# Nanobody design against a Chloroflexota GNAT family N-acetyltransferase

Target sequence: MKVKPATVDDETCLLELMWESHVEESADSPEEWATTKTAIRKLLRDHQAGEAFILYNDAGEPVGYMILCRGFSLDYGGYFTWLEESYIRHAEHARFRDKRYSPE

Starting nanobody, numbered sequentially rather than by an antibody scheme: QVQLQESGGGLVQAGGSLRLSCAASGIIIVGLAKAWYRQTPGKQRERIAIIKPGGSTDYVDSVKGRFTISRDDAKNTMYLQMNSLIPEDTAVYYCNLEIKGKYFGVDFWGRGTQVTVSS

In silico complex, binder last:
């Protein structure tokens, strides 16, 4: 059970997982999805705004993702980190509910 | 690349004090749950102190009143002040960031620093 930073080489895999997530929650318009793809391509190439992570099961298969973003808040006195999106495939929910994952 | 690096561990006499530091790089830790854990051989890693995302703190009973968790947001660093140390505090101490999603959590861990309290 592993969590790894996504690189530019992971773009297709990450977008497939995100498509699954977005379809499950609500279908995006073609324009909304194109916007998401553009944002992910930027994020994978420049980590100033945040970072994406991919979750892998014990078989080494990608099963989910996590998007962390940098925000700015007067209450936090500047920059902080927040969770923009997280997803794990439904087939993994019963096996991994409330489980904790660590990057290597 | 997210990295957490503990420092400040070592050998100390019972009744003494130590201050552990955890410097974070590759992530801004402001806004995240921040914790210290410790582990003795043969036991599970135990969370002993936490700063929750809203800023409140909590401690296990065995360290309340003796240990203080704190942070310096400008330095992207968290601390553990350990006073009135006893031999039972001997352990490897780990800093931790917890990010809790809807169905799962992710932990980032430091490599650990040894604290040894001699009688």
């Amino acid at each position: 059970m592993k969590v790894k930073p996504a690189t530019v080489d992971d773009e297709t895999c990450l977008l497939e997982l995100m498509w699954e997530s977005h379809v499950e929650e609500s279908a995006d318009s073609p324009e909304e999805w194109a916007t998401t793809k553009t944002a992910i391509r930027k994020l994978l190439r420049d980590h100033q705004a945040g970072e994406a992570f991919i979750l892998y099961n014990d078989a080494g298969e990608p099963v989910g993702y996590m998007i962390l973003c940098r925000g700015f808040s007067l209450d936090y006195g500047g920059y902080f980190t927040w969770l923009e999106e997280s997803y794990i495939r439904h087939a993994e929910h019963a096996r991994f509910r409330d489980k904790r994952y660590s990057p290597e | 690349q997210v990295q957490l690096q503990e420092s400040g561990g070592g050998l100390v006499q019972a009744g003494g004090s130590l201050r552990l530091s955890c410097a974070a790089s590759g992530i801004i830790i402001v806004g995240l749950a921040k914790a210290w854990y410790r582990q003795t051989p043969g036991k599970q890693r135990e969370r002993i102190a936490i700063i929750k995302p809203g800023g409140s703190t909590d401690y296990v009973d065995s360290v309340k009143g003796r240990f203080t968790i704190s942070r310096d947001d400008a330095k992207n660093t968290m601390y553990l002040q350990m006073n009135s140390l006893i031999p039972e505090d001997t352990a490897v101490y780990y800093c931790n960031l917890e990010i809790k999603g809807k169905y799962f959590g992710v932990d980032f861990w430091g490599r650990g620093t040894q604290v040894t309290v001699s009688s």

All structures and binding outcomes described here are computational predictions, not measurements.

## Candidate 1: G31P

With G31P in CDR1, predicted affinity falls. The glycine only grazes target Y76 and T81, but the proline variant has no reliable binding pose. Proline may restrict the loop where its neighbor, binder V30, forms a backbone hydrogen bond with target T81. The starting design remains the parent sequence.

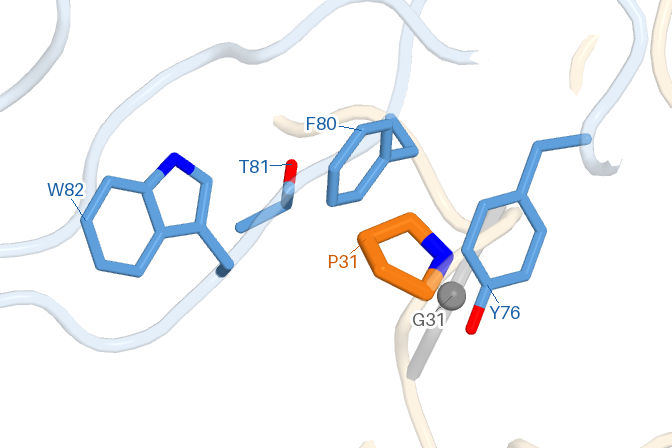
G31P overlaid on the parent pose near target Y76, F80, T81 and W82, with the old side chain gray, the new one orange and target residues blue. Each close-up shows one of several predicted models, with close polar atoms joined by dashes; the text goes by what most predictions agree on, which may be fewer bonds.

## Candidate 2: G105E

G105E in CDR3 leaves predicted binding unchanged. The glycine's backbone hydrogen bonds with target K99 and Y101 give way to a salt bridge with target R100. The pose shifts, and binder I28 leaves target Y79, F80 and T81 for E51. Gains and losses appear to cancel, and the change is not kept.

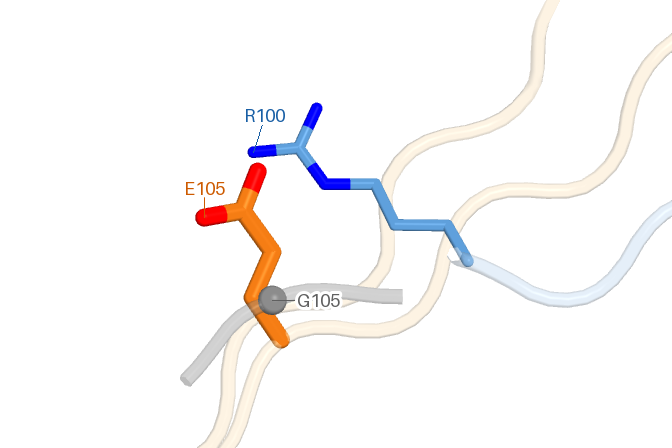
G105E beside target R100, with the old binder overlaid on the new pose.

## Candidate 3: G101D

Predicted affinity is about the same with G101D in CDR3. The glycine lightly touches target L83 and S86, whereas the aspartate hydrogen bonds to S86. Binder G105 loses its backbone bond with target K99, and binder F104 trades target I88 for M66, which may offset the new bond. The parent sequence stands.

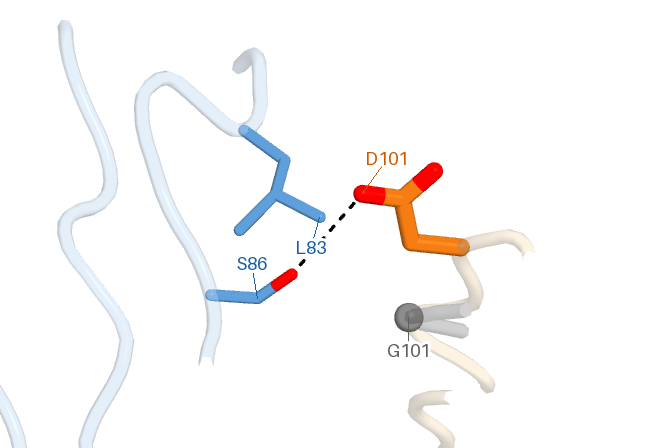
G101D with target L83 and S86.

## Candidate 4: G31N and F108V

Combining G31N in CDR1 with F108V in CDR3, this candidate is predicted to bind worse. In a different pose, N31 packs against target Y79 and F80 and pairs its backbone with T81. However, V108 only brushes target Y101, where the larger phenylalanine lay against F53 and P103. Lost hydrophobic packing is a plausible cause, though the changes are not separated. Both are dropped.

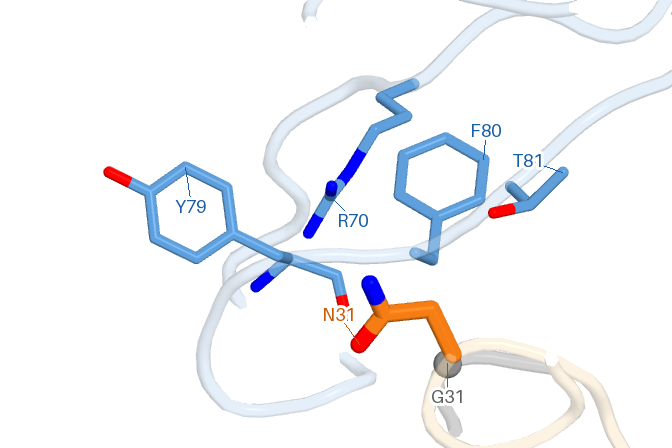
G31N among target R70, Y79, F80 and T81, with the two binders overlaid.

## Candidate 5: I28G and L32K

Predicted binding is unchanged by the CDR1 pair I28G and L32K. Glycine gives up the isoleucine's packing on target R70, Y79 and F80 and its backbone bond to T81. K32 rests on target T81 as the leucine did. The nanobody adopts a different pose, which may compensate for the lost contacts. Neither change is retained.

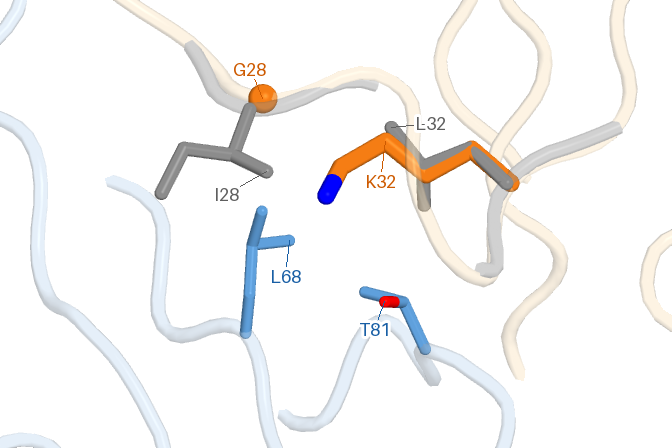
I28G and L32K near target L68 and T81, with the two binders overlaid.

## Candidate 6: I28N and G105T

With I28N in CDR1 and G105T in CDR3, predicted affinity rises. Residue 28 leaves target R70, Y79, F80 and T81, and its backbone now hydrogen bonds to E51. T105 preserves the glycine's backbone bonds with target K99 and Y101 and adds packing on R100.

The pose shifts, bringing in the nanobody's N-terminus: Q1 meets target K2, and V2 packs and pairs its backbone with target V3. These additions may outweigh binder V30's lost contact with target F80 and lost backbone pairing with T81. Neither change can be credited alone, and both enter the new parent sequence.

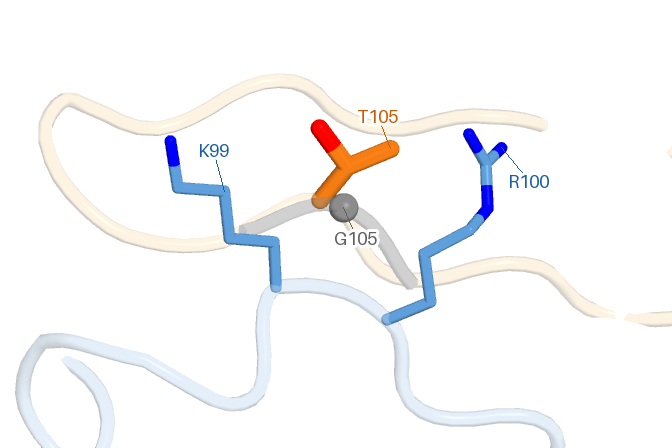
G105T beside target K99 and R100, with the two binders overlaid.

## Candidate 7: G101S

Predicted affinity is lower with G101S in CDR3. Serine only skims target L83 and S86, adding little to the glycine's slight contact with L83. The pose shifts, and although binder I99 and Y103 gain packing, Q1 and V2 lose their contacts with target K2 and V3. That loss may contribute, but the local contacts do not explain the result. The change is discarded.

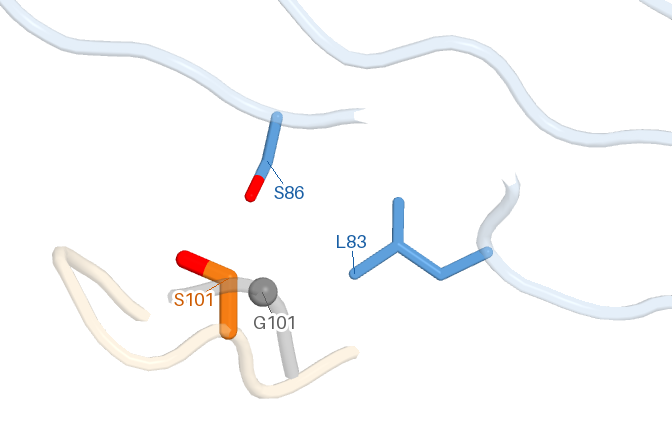
G101S near target L83 and S86, with the two binders overlaid.

## Candidate 8: G54D and G101A

G54D in CDR2 and G101A in CDR3 together leave predicted binding unchanged. D54 loses the glycine's faint contact with target Y76 and G77, while A101 stays at the margin of target L83 and S86. The N-terminal contacts disappear again, so their loss is not always costly. New packing of binder I27 on target T81, and of N28 on Y79 and F80, may compensate. The parent sequence is kept.

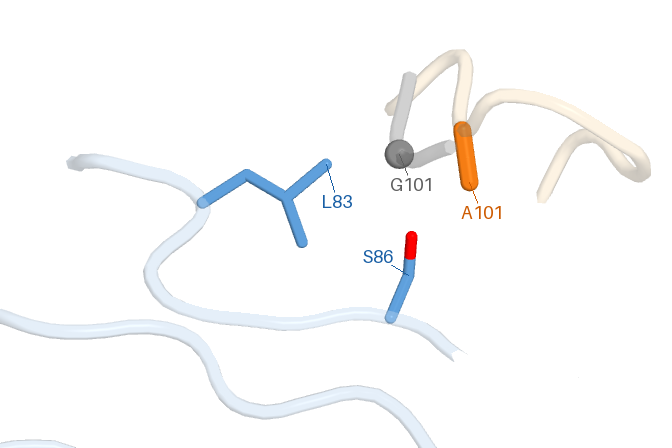
G101A near target L83 and S86, with the two binders overlaid.

## Candidate 9: I27Y and D107I

Predicted affinity falls sharply with I27Y in CDR1 and D107I in CDR3. In the parent sequence, I27 packs on target F53 and L68, while D107 forms a salt bridge with target R100 and a backbone bond with Y101. The variant has no dependable pose. Tyrosine may be too bulky for its site, and isoleucine cannot form the salt bridge, but either change could be responsible. Neither is kept.

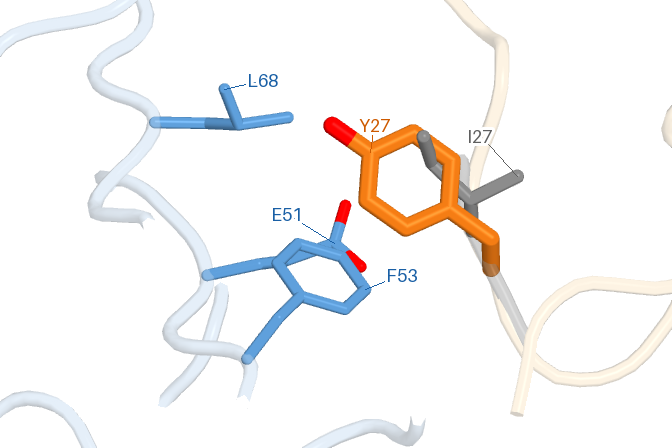
I27Y overlaid on the parent pose near target E51, F53 and L68.

## Candidate 10: G26M, G31L, L32P and D107R

This candidate, with G26M, G31L and L32P in CDR1 and D107R in CDR3, is predicted to bind far worse. No convincing pose emerges. In the parent sequence, G26 lies at the edge of target P5, E51 and F53, G31 pairs its backbone with target T81, and L32 packs on that same threonine. Replacing both glycines and adding a proline may distort the loop, while R107 could repel target R100, the aspartate's former partner. All are dropped.

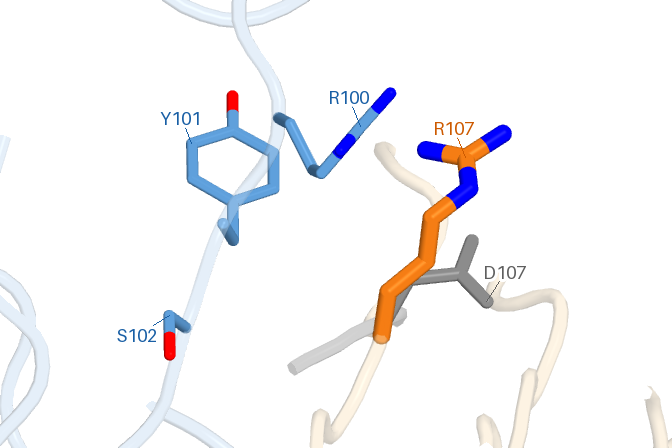
D107R with target R100, Y101 and S102.

## Candidate 11: D107Y

On its own, D107Y in CDR3 leaves predicted affinity about the same. Tyrosine makes only glancing contact with target R100 and Y101, losing the aspartate's salt bridge and backbone bond. Binder E98 and T105 also let go of target R100. This charged patch therefore seems dispensable, and the missing salt bridge alone is unlikely to explain candidates 9 and 10. The parent sequence keeps D107.

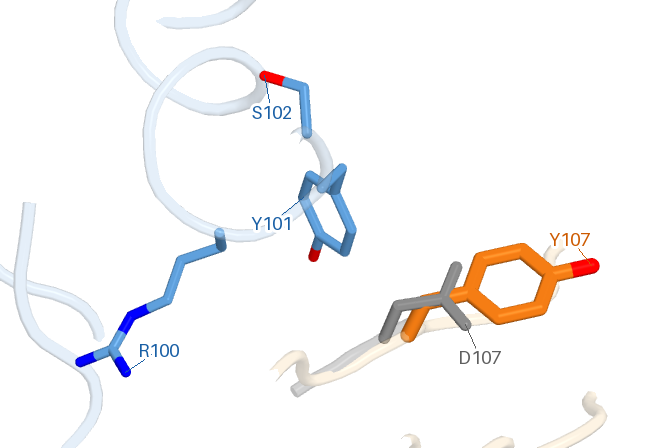
D107Y with target R100, Y101 and S102.

## Candidate 12: F104I

Predicted binding is improved by F104I in CDR3. The phenylalanine packs against target R95 and K99, both charged. Isoleucine keeps K99 and exchanges R95 for L83, a hydrophobic strand residue. The compact, branched side chain probably fits against this leucine better than the aromatic ring does. This isolated change is carried into the new parent sequence.

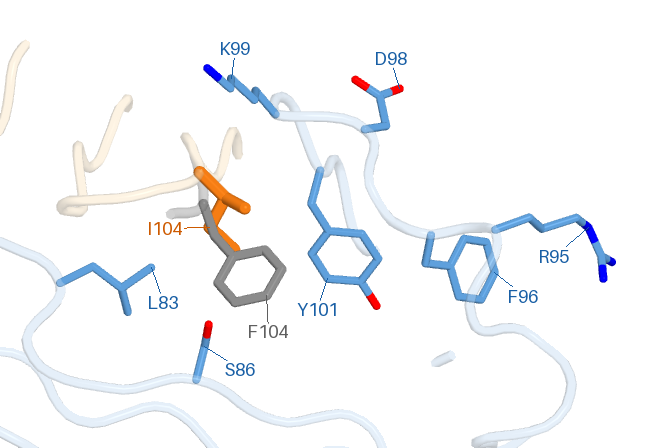
F104I among target L83, S86, R95, K99 and Y101.

## Candidate 13: N28G, L32K, I104F and T105D

Predicted affinity is much lower when N28G and L32K in CDR1 join I104F and T105D in CDR3. G28 loses the backbone bond to target E51, although K32 forms a salt bridge there and still packs on T81. F104 only grazes target L83 and S86, and D105 loses the threonine's contacts with target K99, R100 and Y101. Undoing F104I likely contributes, but the individual effects are unresolved. The parent sequence stands.

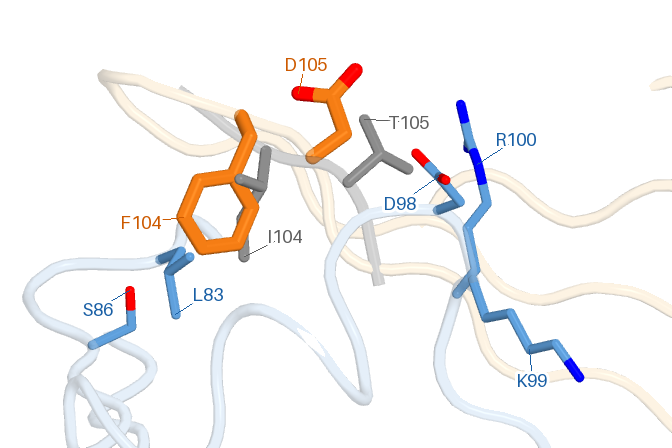
I104F and T105D near target L83, S86, D98, K99 and R100.

## Candidate 14: E98Q and K100E

With the CDR3 changes E98Q and K100E, predicted binding is unchanged. Neutral Q98 gives up the salt bridge with target R100, again suggesting that this pairing matters little. Binder residue 100 keeps its backbone hydrogen bond with target L83 despite the charge reversal, as expected for a bond that does not use the side chain. The pair is not adopted.

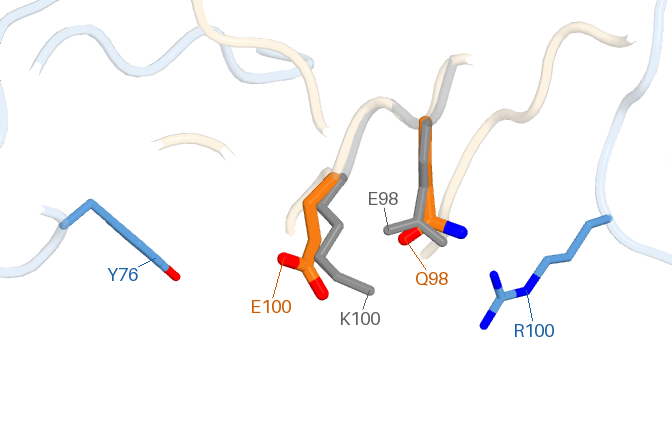
K100E and E98Q with target Y76 and R100.

## Candidate 15: D107Y

Retested in the parent sequence carrying I104, D107Y again leaves predicted affinity level. The tyrosine makes no lasting target contact, and the aspartate's bonds to target R100 and Y101 are gone. Binder I27, N28 and E98 also lose contacts with target L68, E51 and R100, respectively. The contacts do not show why these losses are tolerated. The change is not kept.

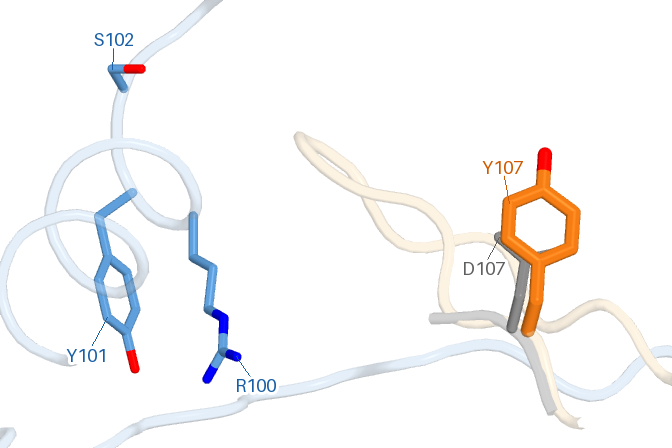
D107Y near target R100, Y101 and S102.

## Candidate 16: G31D, I104P, T105V and V106I

Predicted binding is greatly reduced by G31D in CDR1 with I104P, T105V and V106I in CDR3. In a shifted pose, D31 keeps the backbone bond with target T81 and adds a salt bridge with R70 and packing on Y79 and F80.

CDR3, however, loosens. P104 trades packing on target L83 and K99 for a backbone bond to S86, V105 loses the backbone bonds with K99 and Y101, and I106 keeps Y101 but leaves M66 and P103. The lost hydrophobic contacts may outweigh the CDR1 gains. None of the changes is retained.

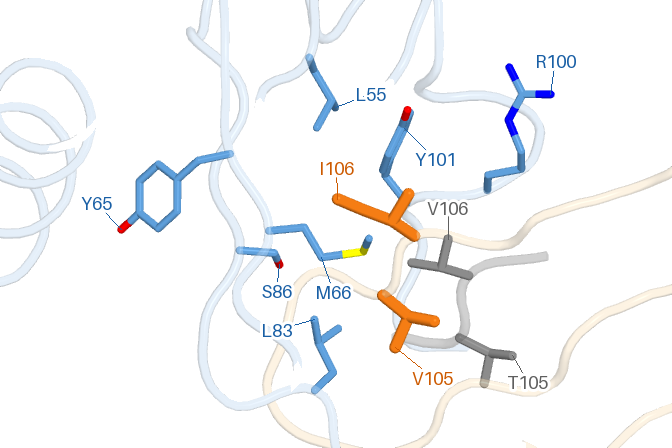
V106I and T105V among target M66, L83, S86, R100 and Y101.

## Candidate 17: G54L and V106Y

With G54L in CDR2 and V106Y in CDR3, predicted affinity falls steeply. L54 packs on target Y76 and F80, where glycine made only light contact around Y76. Y106 retains target M66 and Y101, loses P103, reaches L83 and hydrogen bonds to S86. Elsewhere, binder N28, I99 and K100 lose contacts with target E51, W82 and L83, respectively. The larger side chains may prevent the loops from seating closely. Both are discarded.

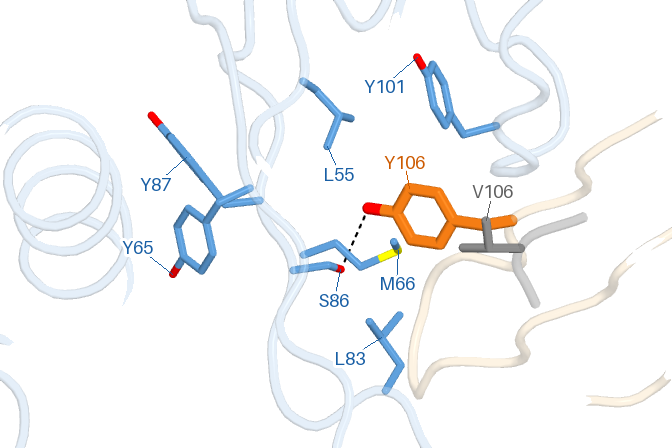
V106Y among target L55, M66, L83, S86 and Y101.

## Candidate 18: K34M, K100E, T105S and D107Y

Predicted affinity is higher with K34M in CDR1 and K100E, T105S and D107Y in CDR3. Residue 34 has no persistent target contact before or after, and E100 keeps the backbone bond with target L83. S105 loses the threonine's contacts with target K99, R100 and Y101. Y107 only brushes target Y101, and the salt bridges to R100 disappear.

These contacts do not explain the gain. K34M might act through the nanobody's own structure, but it is not tested alone. All four changes pass into the new parent sequence.

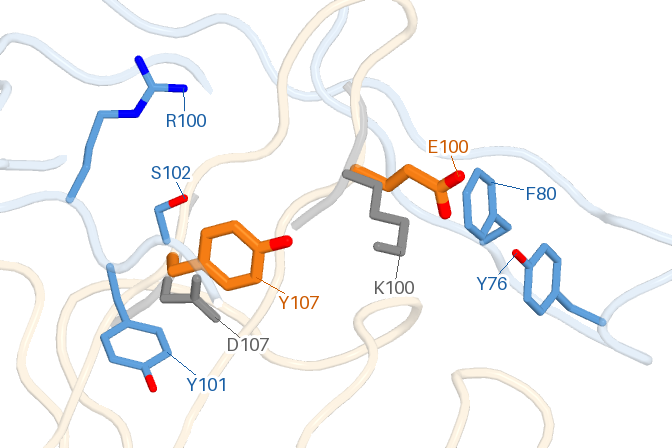
K100E and D107Y with target Y76, F80, R100, Y101 and S102.

## Candidate 19: N28F and I104T

A candidate with N28F in CDR1 and I104T in CDR3 is predicted to bind much worse. F28 loses the backbone bond to target E51 and only skims R70. The smaller, polar T104 sits loosely by target L83 and S86, where isoleucine packed on L83. This fits a preference for aliphatic packing at 104, although N28F may share the cost. Neither is kept.

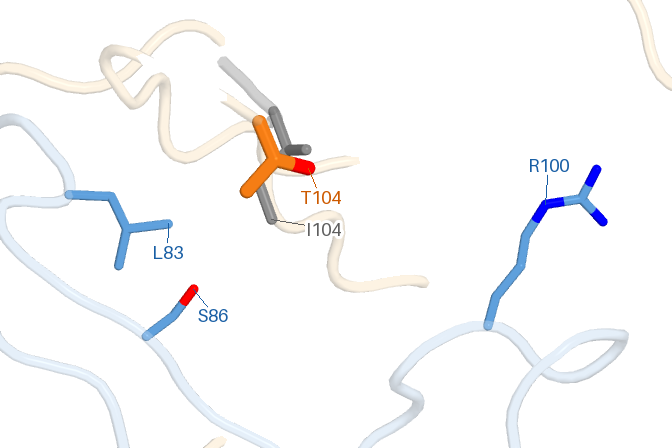
I104T near target L83, S86 and R100.

## Final design and target preferences

Candidate 18 is the best design overall. It differs from the start by I28N, K34M, K100E, F104I, G105S and D107Y, has a confidently modelled interface, and is predicted to bind far better.

Final sequence: QVQLQESGGGLVQAGGSLRLSCAASGINIVGLAMAWYRQTPGKQRERIAIIKPGGSTDYVDSVKGRFTISRDDAKNTMYLQMNSLIPEDTAVYYCNLEIEGKYISVYFWGRGTQVTVSS

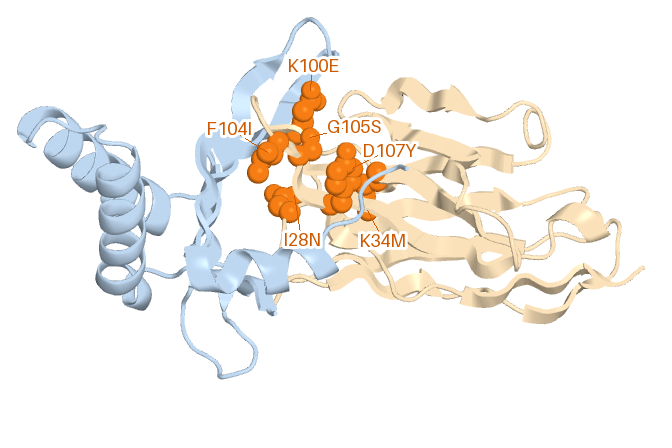
The final complex, with the target pale blue, the binder pale orange and side chains that differ from the start shown as orange spheres.

The predictions favor a nanobody that combines hydrophobic packing with backbone hydrogen bonds along the target's strands. In CDR3, binder I99 and I104 cover target L83, with I99 also on L68, while V106 and F108 cover target M66. Isoleucine over phenylalanine at 104 is the only gain traced to a single change. Binder V2 and I27 supply aliphatic packing on target F53, and binder P53 rests on target Y76 and F80.

Backbone bonds join binder V2 to target V3, N28 to E51, V30 and G31 to T81, G54 to Y76, and E100 to L83. Position 100 accepts either charge, whereas glycine is the safest choice at 31 and a cautious one at 54. Salt bridges to target R100 appear optional, and an added charge pair does not by itself improve predicted binding.

The predictions argue against proline at binder position 31 and serine at 101. With less certainty, because the changes come in groups, they also disfavor tyrosine at 27 or 106, leucine at 54, proline or threonine at 104, and shrinking F108.